Designing a minibinder against purine nucleoside phosphorylase

A phenylalanine sits midway along a strand of purine nucleoside phosphorylase from Planococcus sp. PAMC 21323, sharing a hydrophobic face with a leucine and a methionine. This enzyme is our target, and our binder is a 64-residue miniprotein that pairs with that strand. All structures and binding outcomes here come from a prediction model; none is measured at the bench.

Target sequence: MCSFAADCVPVIIRDKKTGLVGVIHSGWQGTVKEITSKFLHQIIAVEYCNPADLEIQIAASISQQQFEVDSDVYLKFESLGYASEFMYFNPSTNKYHIDNQATVKRQCELSGIPSSQIQVDSTCTFLNSEGFSYRQDRKCGRHLIFAMNKKM

Starting binder sequence: QYELRSVPLPEDEPLSLEKAKKIVKKYLKGNGKLIFSLDEDYVFFQINGKDYLFSAEKGEIEEL

Computed backbone of the complex, before any changes:
Amino acid sequence: MCSFAADCVPVIIRDKKTGLVGVIHSGWQGTVKEITSKFLHQIIAVEYCNPADLEIQIAASISQQQFEVDSDVYLKFESLGYASEFMYFNPSTNKYHIDNQATVKRQCELSGIPSSQIQVDSTCTFLNSEGFSYRQDRKCGRHLIFAMNKKM
Amino acid sequence: QYELRSVPLPEDEPLSLEKAKKIVKKYLKGNGKLIFSLDEDYVFFQINGKDYLFSAEKGEIEEL
């Protein structure tokens, strides 16, 4: 059974002053590789954006309760140095549970983005109505995540 | 607010820079202000109608 990566955290980044807009795919691997932090660091360093003008939307993803992992993934998150408060151990299953959205939000904050400029959709459900749905996809490869500006 | 869509990538292997550029070109045509992710290595972004590609592995931005 394959599904779109349920652990994927879509991150929409926009700056209305410079006109920058982008979408990041931060599944658990992208999160531990810090793709969001690296992107923000670079666009700020080359002065395409000022952190005070960036608005970030973190879309719905799998909840911490449902994102169950073994110790190997847990250790990769722990090695980031800032993810410990977003993880817990369940002794009944011997598994760890990780809040990937919260970890990505912390990456934005550590990159200098004020928390008031970061919106998180905490819904632990699939996007619906247009047939859009997030699922873990172990055998179907990577997915493009498209964002369209509804105001246009 | 942005409406999100998801489609599978045509290939399972890591994207090269050349393949990433081809995917961006394919999906921009006819879609107006369509913004999309690529994979966990490349980030496509736009600034005022100009297209850019960031490589997280290389830490580099290329204007397309």

The phenylalanine is target Phe146, flanked by Leu144 and Met148. The binder's first and second strands form backbone hydrogen bonds with this segment, while its helix lies over the side chains. Its later strands meet a target helix bearing Phe39 and Gln42. Each mutant is compared with the working design, the best so far, which is initially the starting binder.

Carrying Tyr2Trp and Asp39Asn, the binder is predicted to attach to the target about as firmly as before. Near the binder's amino terminus, tryptophan meets the same target residues as tyrosine, including Val21, Ala147 and Met148. In a binder loop, the neutral asparagine gives up aspartate's salt bridge to target Arg142. Neither replacement is kept.

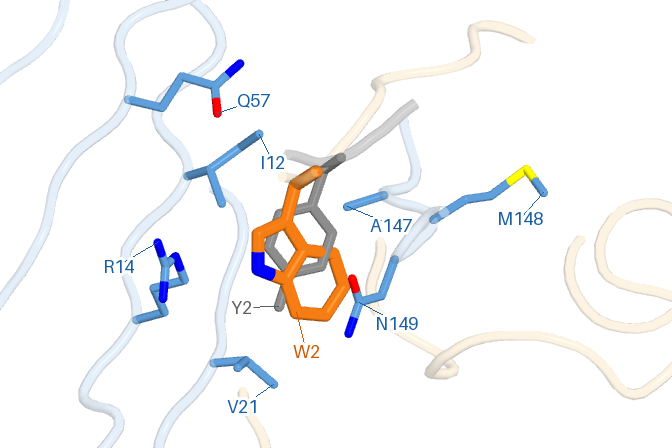
Tyr2Trp near target Val21, Ala147 and Met148, with the old side chain gray, the new one orange and target residues blue. In every panel, a dashed line is a polar contact in that particular model; a bond that most other predictions lack is treated as absent in the text.

With Leu38Met, the predicted association seems to hold. Both side chains only graze target His143 and Leu144 from the second strand, so this exchange of similar hydrophobic residues probably has little to disturb. Leucine stays.

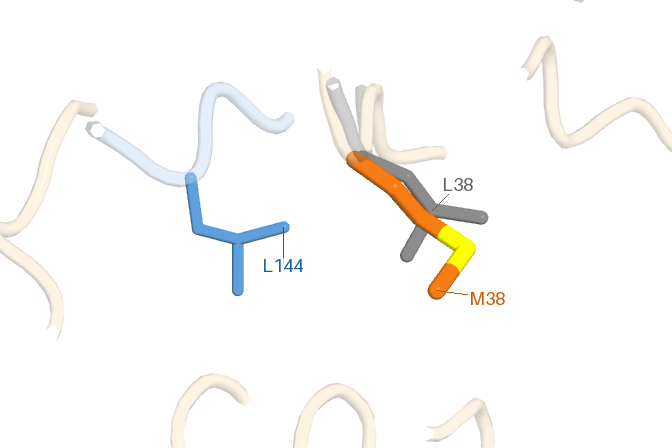
Leu38Met beside target Leu144.

By the model's reckoning, the Asp39Asn variant is as good a binder as the working design. Taken alone, this replacement again removes the salt bridge to target Arg142, suggesting that the charge pair contributes little in this setting. Aspartate remains.

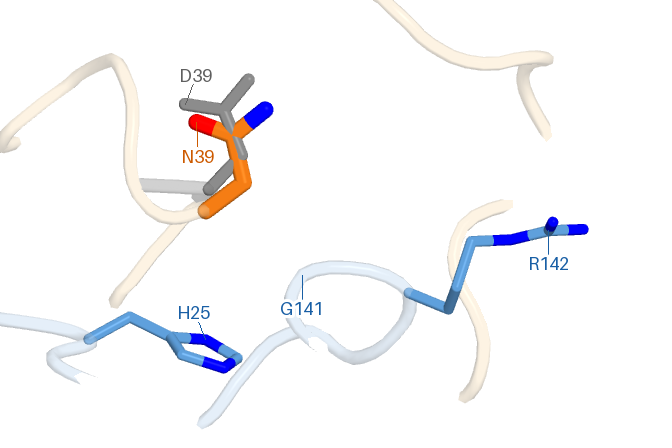
Asp39Asn with target His25, Gly141 and Arg142.

Relative to the working design, Glu3Trp seems to leave predicted complex formation unaffected. Either residue lies against target Lys150 and hydrogen-bonds to Met148 through the backbone. Such strand pairing can survive very different side chains, which may explain the tolerance. The tryptophan is not adopted.

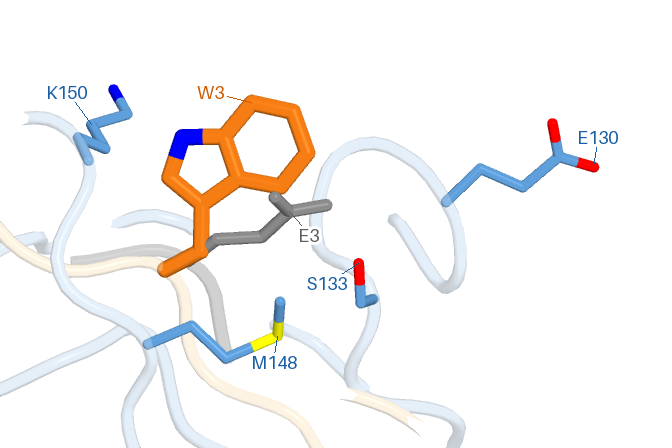
Glu3Trp near target Met148 and Lys150.

Carrying Val7Ile and Ile47Lys, the binder is expected to attach with equal firmness. Isoleucine preserves the first strand's backbone bond to target Leu144 and its contact with Phe146, though not the packing against Leu144. On the third strand, lysine still meets target Leu20 and Tyr48 and adds Thr18, its long hydrocarbon stem plausibly standing in for isoleucine. The working design is unchanged.

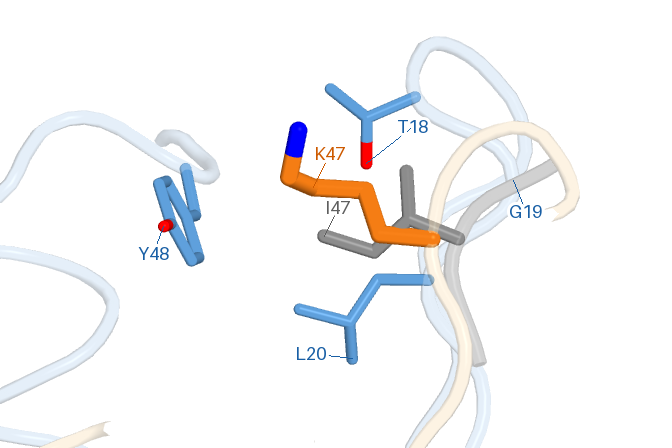
Ile47Lys among target Thr18, Leu20 and Tyr48.

With Tyr27Trp, the modelled association stays about level. Tyrosine reaches from the binder's helix to target Leu144 and Phe146, whereas tryptophan meets only Phe146. The larger ring covers no new ground, and tyrosine stays.

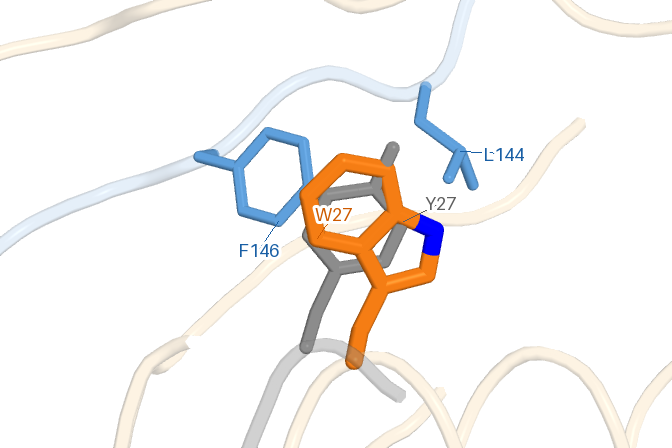
Tyr27Trp with target Leu144 and Phe146.

The model rates the Glu40Tyr variant about equal to the working design. Glutamate, in a binder loop, hydrogen-bonds to the backbone of target Gly27 and Gly30. Tyrosine instead bonds to target Gln29 and rests against Lys33. One polar arrangement apparently substitutes for another, and glutamate is retained.

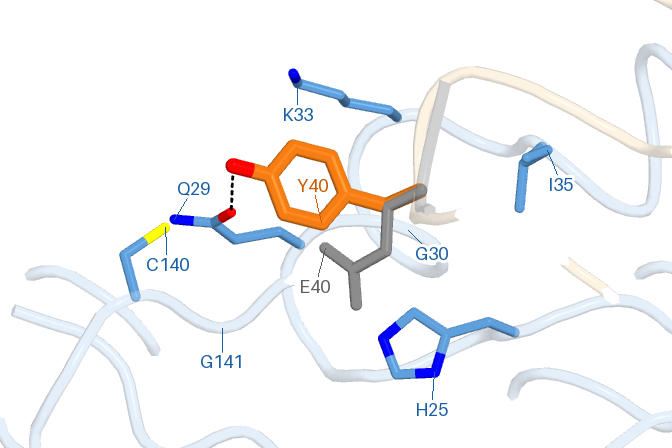
Glu40Tyr near target Gln29, Gly30 and Lys33.

Relative to the working design, Ile47Ser is predicted to disfavor complex formation. Serine still touches target Leu20 but no longer reaches Tyr48, and neighboring binder Phe45 loses that tyrosine too. Since the mutant containing lysine held level, the likely requirement is enough hydrocarbon to span Leu20 and Tyr48. Serine is rejected.

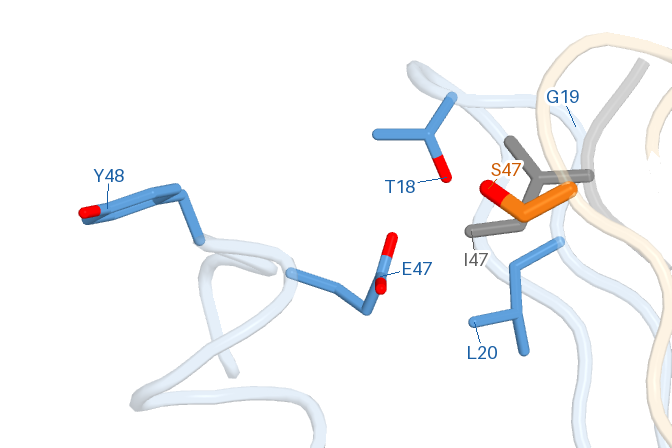
Ile47Ser with target Leu20 and Tyr48.

Carrying Val43Phe and Phe54Trp, the binder is predicted to attach less firmly. These positions, on the third and fourth strands, both face target Phe39. The new Phe43 keeps target Ile24 and Ile35 but loses Phe39, while Trp54 adds target Ile35 and a hydrogen bond to Gln42. Enlarging both may crowd the patch, although neither can be blamed individually. Both are dropped.

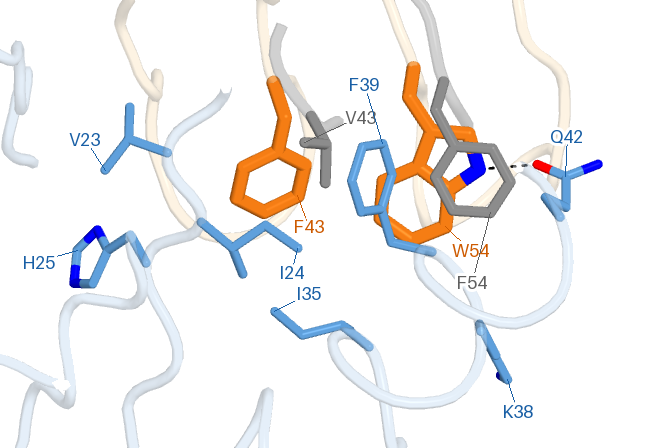
Val43Phe and Phe54Trp near target Ile24, Ile35, Phe39 and Gln42.

With Asp41Trp, the computed association seems to hold. Old and new residues alike merely brush target Ile35 from the third strand. A large hydrophobic ring presumably offers little without a surface to bury itself against, and aspartate stays.

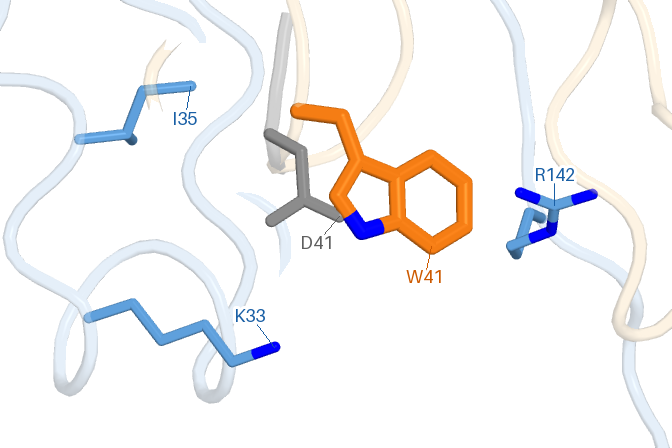
Asp41Trp near target Lys33, Ile35 and Arg142.

By the model's reckoning, the Ile35Val variant is a stronger binder than the working design. On the binder's second strand, isoleucine meets target Val21, Gly22 and Val23 and makes a backbone bond to Ala147; valine keeps only Val21. These local losses do not explain the gain. In the binder's helix, however, Ala20 now meets target Leu144, and Val24 and Leu28 meet Phe146, so the smaller side chain may let the binder settle differently. This mutant becomes the working design.

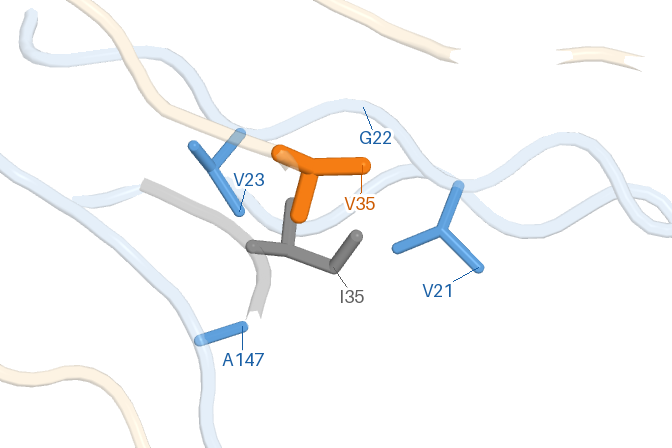
Ile35Val with target Val21, Gly22, Val23 and Ala147.

Relative to this new working design, Val7Ile seems to leave predicted complex formation unaffected. Isoleucine retains the backbone bond to target Leu144 and the contact with Phe146, and adds packing against Leu144. Either branched side chain appears adequate, and valine stays.

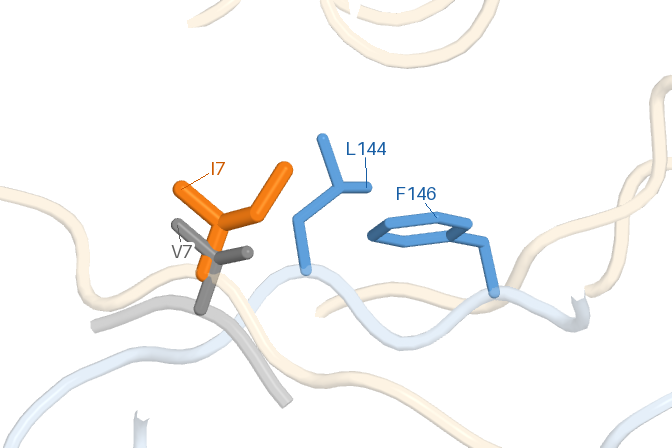
Val7Ile over target Leu144 and Phe146.

Carrying Leu34Phe, the binder is expected to attach less firmly. This second-strand leucine has no persistent target contact in the working design, while phenylalanine reaches target Phe146 and Met148. Meanwhile, binder Asn31 loses a backbone bond to target Asn149, and binder Ala20 leaves Leu144. In this sequence, accommodating the ring may cost more than it returns. The mutant is set aside.

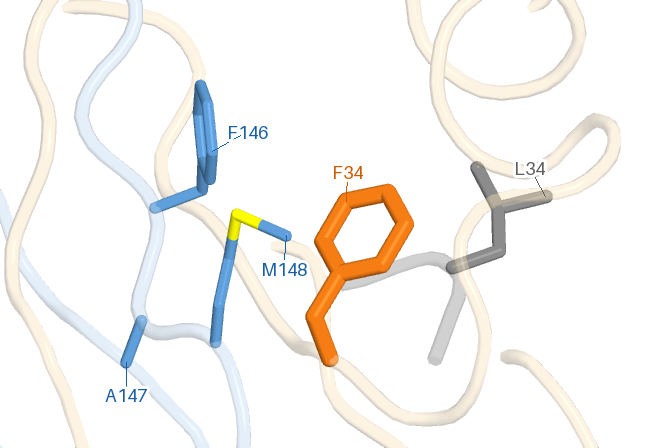
Leu34Phe near target Phe146 and Met148, with the old binder laid onto the new pose.

With Glu57Lys, the predicted association deteriorates. In the working design, this loop glutamate forms a salt bridge with target Lys33; its replacement finds no lasting partner. Reversing the charge probably trades attraction for repulsion, so glutamate is kept.

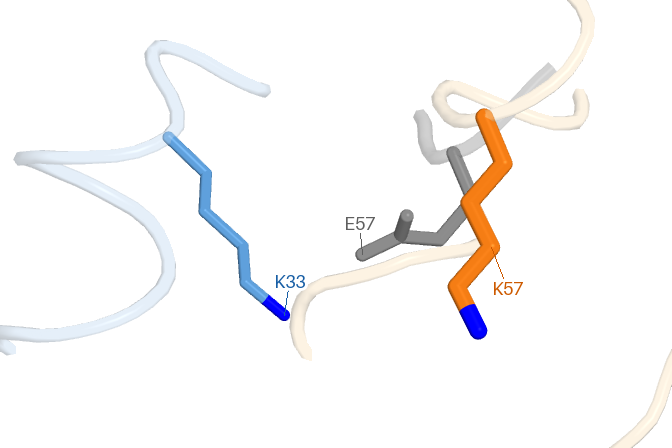
Glu57Lys and target Lys33.

The model rates the variant with Val7Ile and Leu38Met a weaker binder than the working design. Isoleucine makes the same contacts as valine, but methionine only skims target Leu144, against which binder Leu38 now rests. Because Val7Ile alone is neutral here, suspicion falls on methionine or the combination. Its earlier tolerance may reflect the looser contact leucine has in the starting binder. Neither replacement is kept.

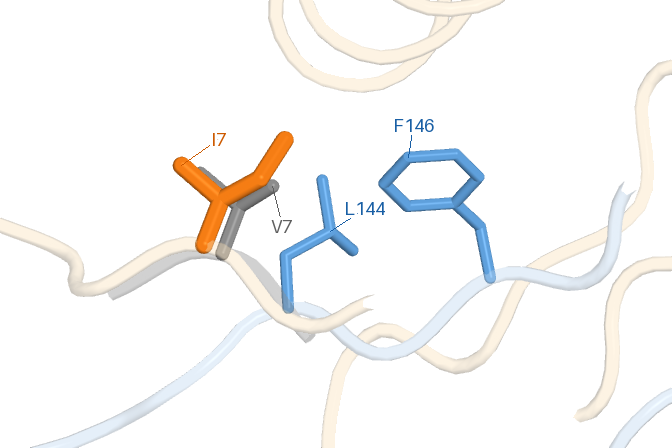
Val7Ile beside target Leu144 and Phe146.

Relative to the working design, Phe36Leu is predicted to disfavor complex formation. From the second strand, phenylalanine covers target Leu144 and Phe146, while leucine reaches only Phe146. Binder Ala20, Val24 and Leu28 also lose their contacts with this pair, although other residues move in. The broad ring seems to support the surrounding packing, and it stays.

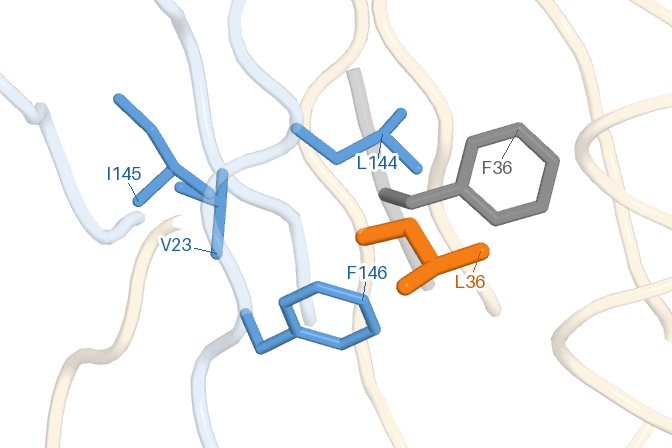
Phe36Leu with target Leu144, Ile145 and Phe146.

Carrying Tyr2Trp and Glu13Met, the binder is predicted to attach far less firmly. Tyrosine here meets target Arg14, Ala147 and Asn149, and tryptophan adds Ile12, Val21 and Met148. In the loop after the first strand, methionine keeps glutamate's backbone hydrogen bond to target Arg142. These contacts do not explain so large a drop. Losing a negative charge near the arginine might matter, but the replacements are not separated, and both are discarded.

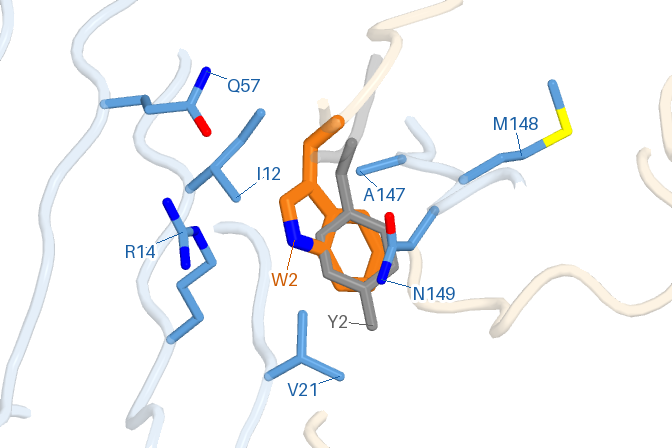
Tyr2Trp among target Ile12, Arg14, Val21 and Met148.

With Tyr2Trp and Leu34Phe, the predicted association improves. Tryptophan gives up target Arg14 but gains Val21 and Met148. Phenylalanine, unlike the leucine it replaces, also meets Met148, as binder Glu3 and Tyr27 now do. Since Leu34Phe alone is unfavorable, the tryptophan changes the balance, perhaps by completing a cluster around the methionine. We cannot say whether it would help alone. The pair enters the working design.

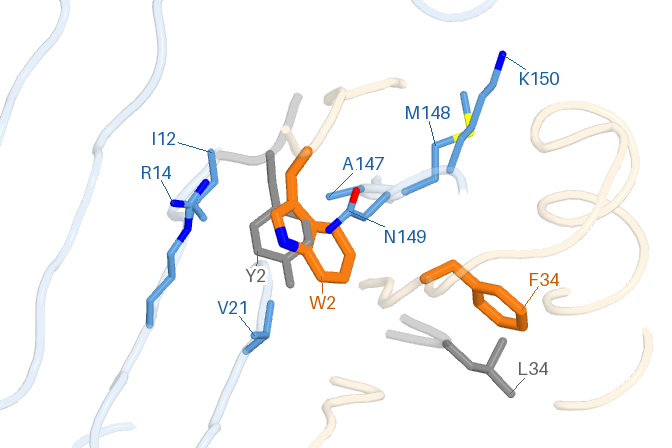
Tyr2Trp and Leu34Phe near target Val21, Ala147 and Met148.

By the model's reckoning, the variant with Gly30Arg and Asp39Asn is a far weaker binder than the working design. Neither residue at binder position 30 engages the target consistently. Asparagine exchanges the salt bridge with target Arg142 for contact with Gly141, and binder Glu13 loses its bond to that arginine. Asp39Asn is harmless in the starting binder, so the loop may need glycine's flexibility, but the salt bridge could also matter more now. Neither replacement is adopted.

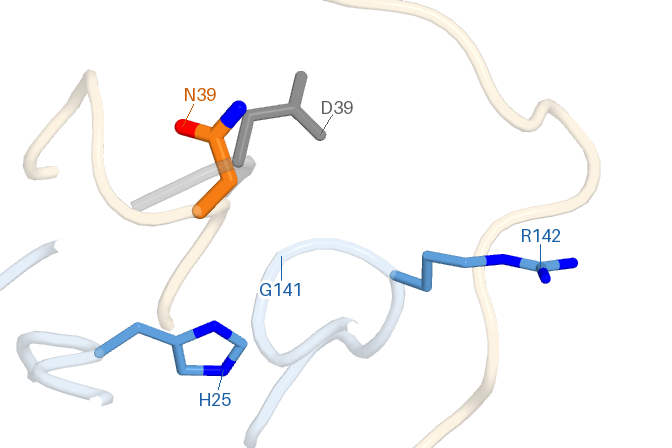
Asp39Asn near target His25, Gly141 and Arg142.

The best design overall therefore carries Tyr2Trp, Leu34Phe and Ile35Val. It is predicted to bind far better than the starting binder, with a confidently modelled interface in which Val35 recovers the contacts it initially lost.

Final binder sequence: QWELRSVPLPEDEPLSLEKAKKIVKKYLKGNGKFVFSLDEDYVFFQINGKDYLFSAEKGEIEEL

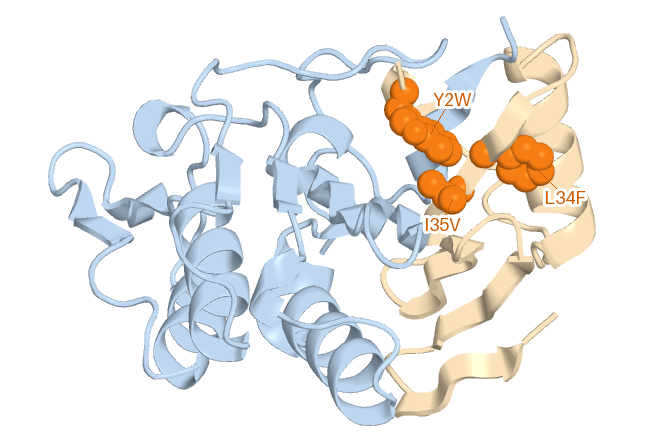
The whole final complex, with the target pale blue, the binder pale orange and side chains that differ from the start as orange spheres.

For this target, the predictions favor backbone pairing along both sides of its Leu144 to Met148 segment, with hydrophobic side chains covering the face. Binder Phe36 supplies a ring over target Leu144 and Phe146, helped by the binder's helix, by Leu38, and by valine or isoleucine at position 7. Binder Trp2 and Phe34 are favored as a pair around target Met148, and the smaller valine is preferred to isoleucine at binder position 35. Binder position 47 needs enough length to reach target Leu20 and Tyr48, while binder Val43 and Phe54 suit target Phe39.

At the margins, the predictions favor an acidic residue at binder position 57, facing target Lys33, and it is prudent to retain binder Glu13, Gly30 and Asp39, although their individual roles remain uncertain. They discourage shrinking binder positions 36 or 47, enlarging 43 and 54 together, introducing Phe34 without Trp2, and placing a positive charge at 57. Extra aromatic bulk at binder positions 3, 27, 40 or 41 brings no predicted benefit.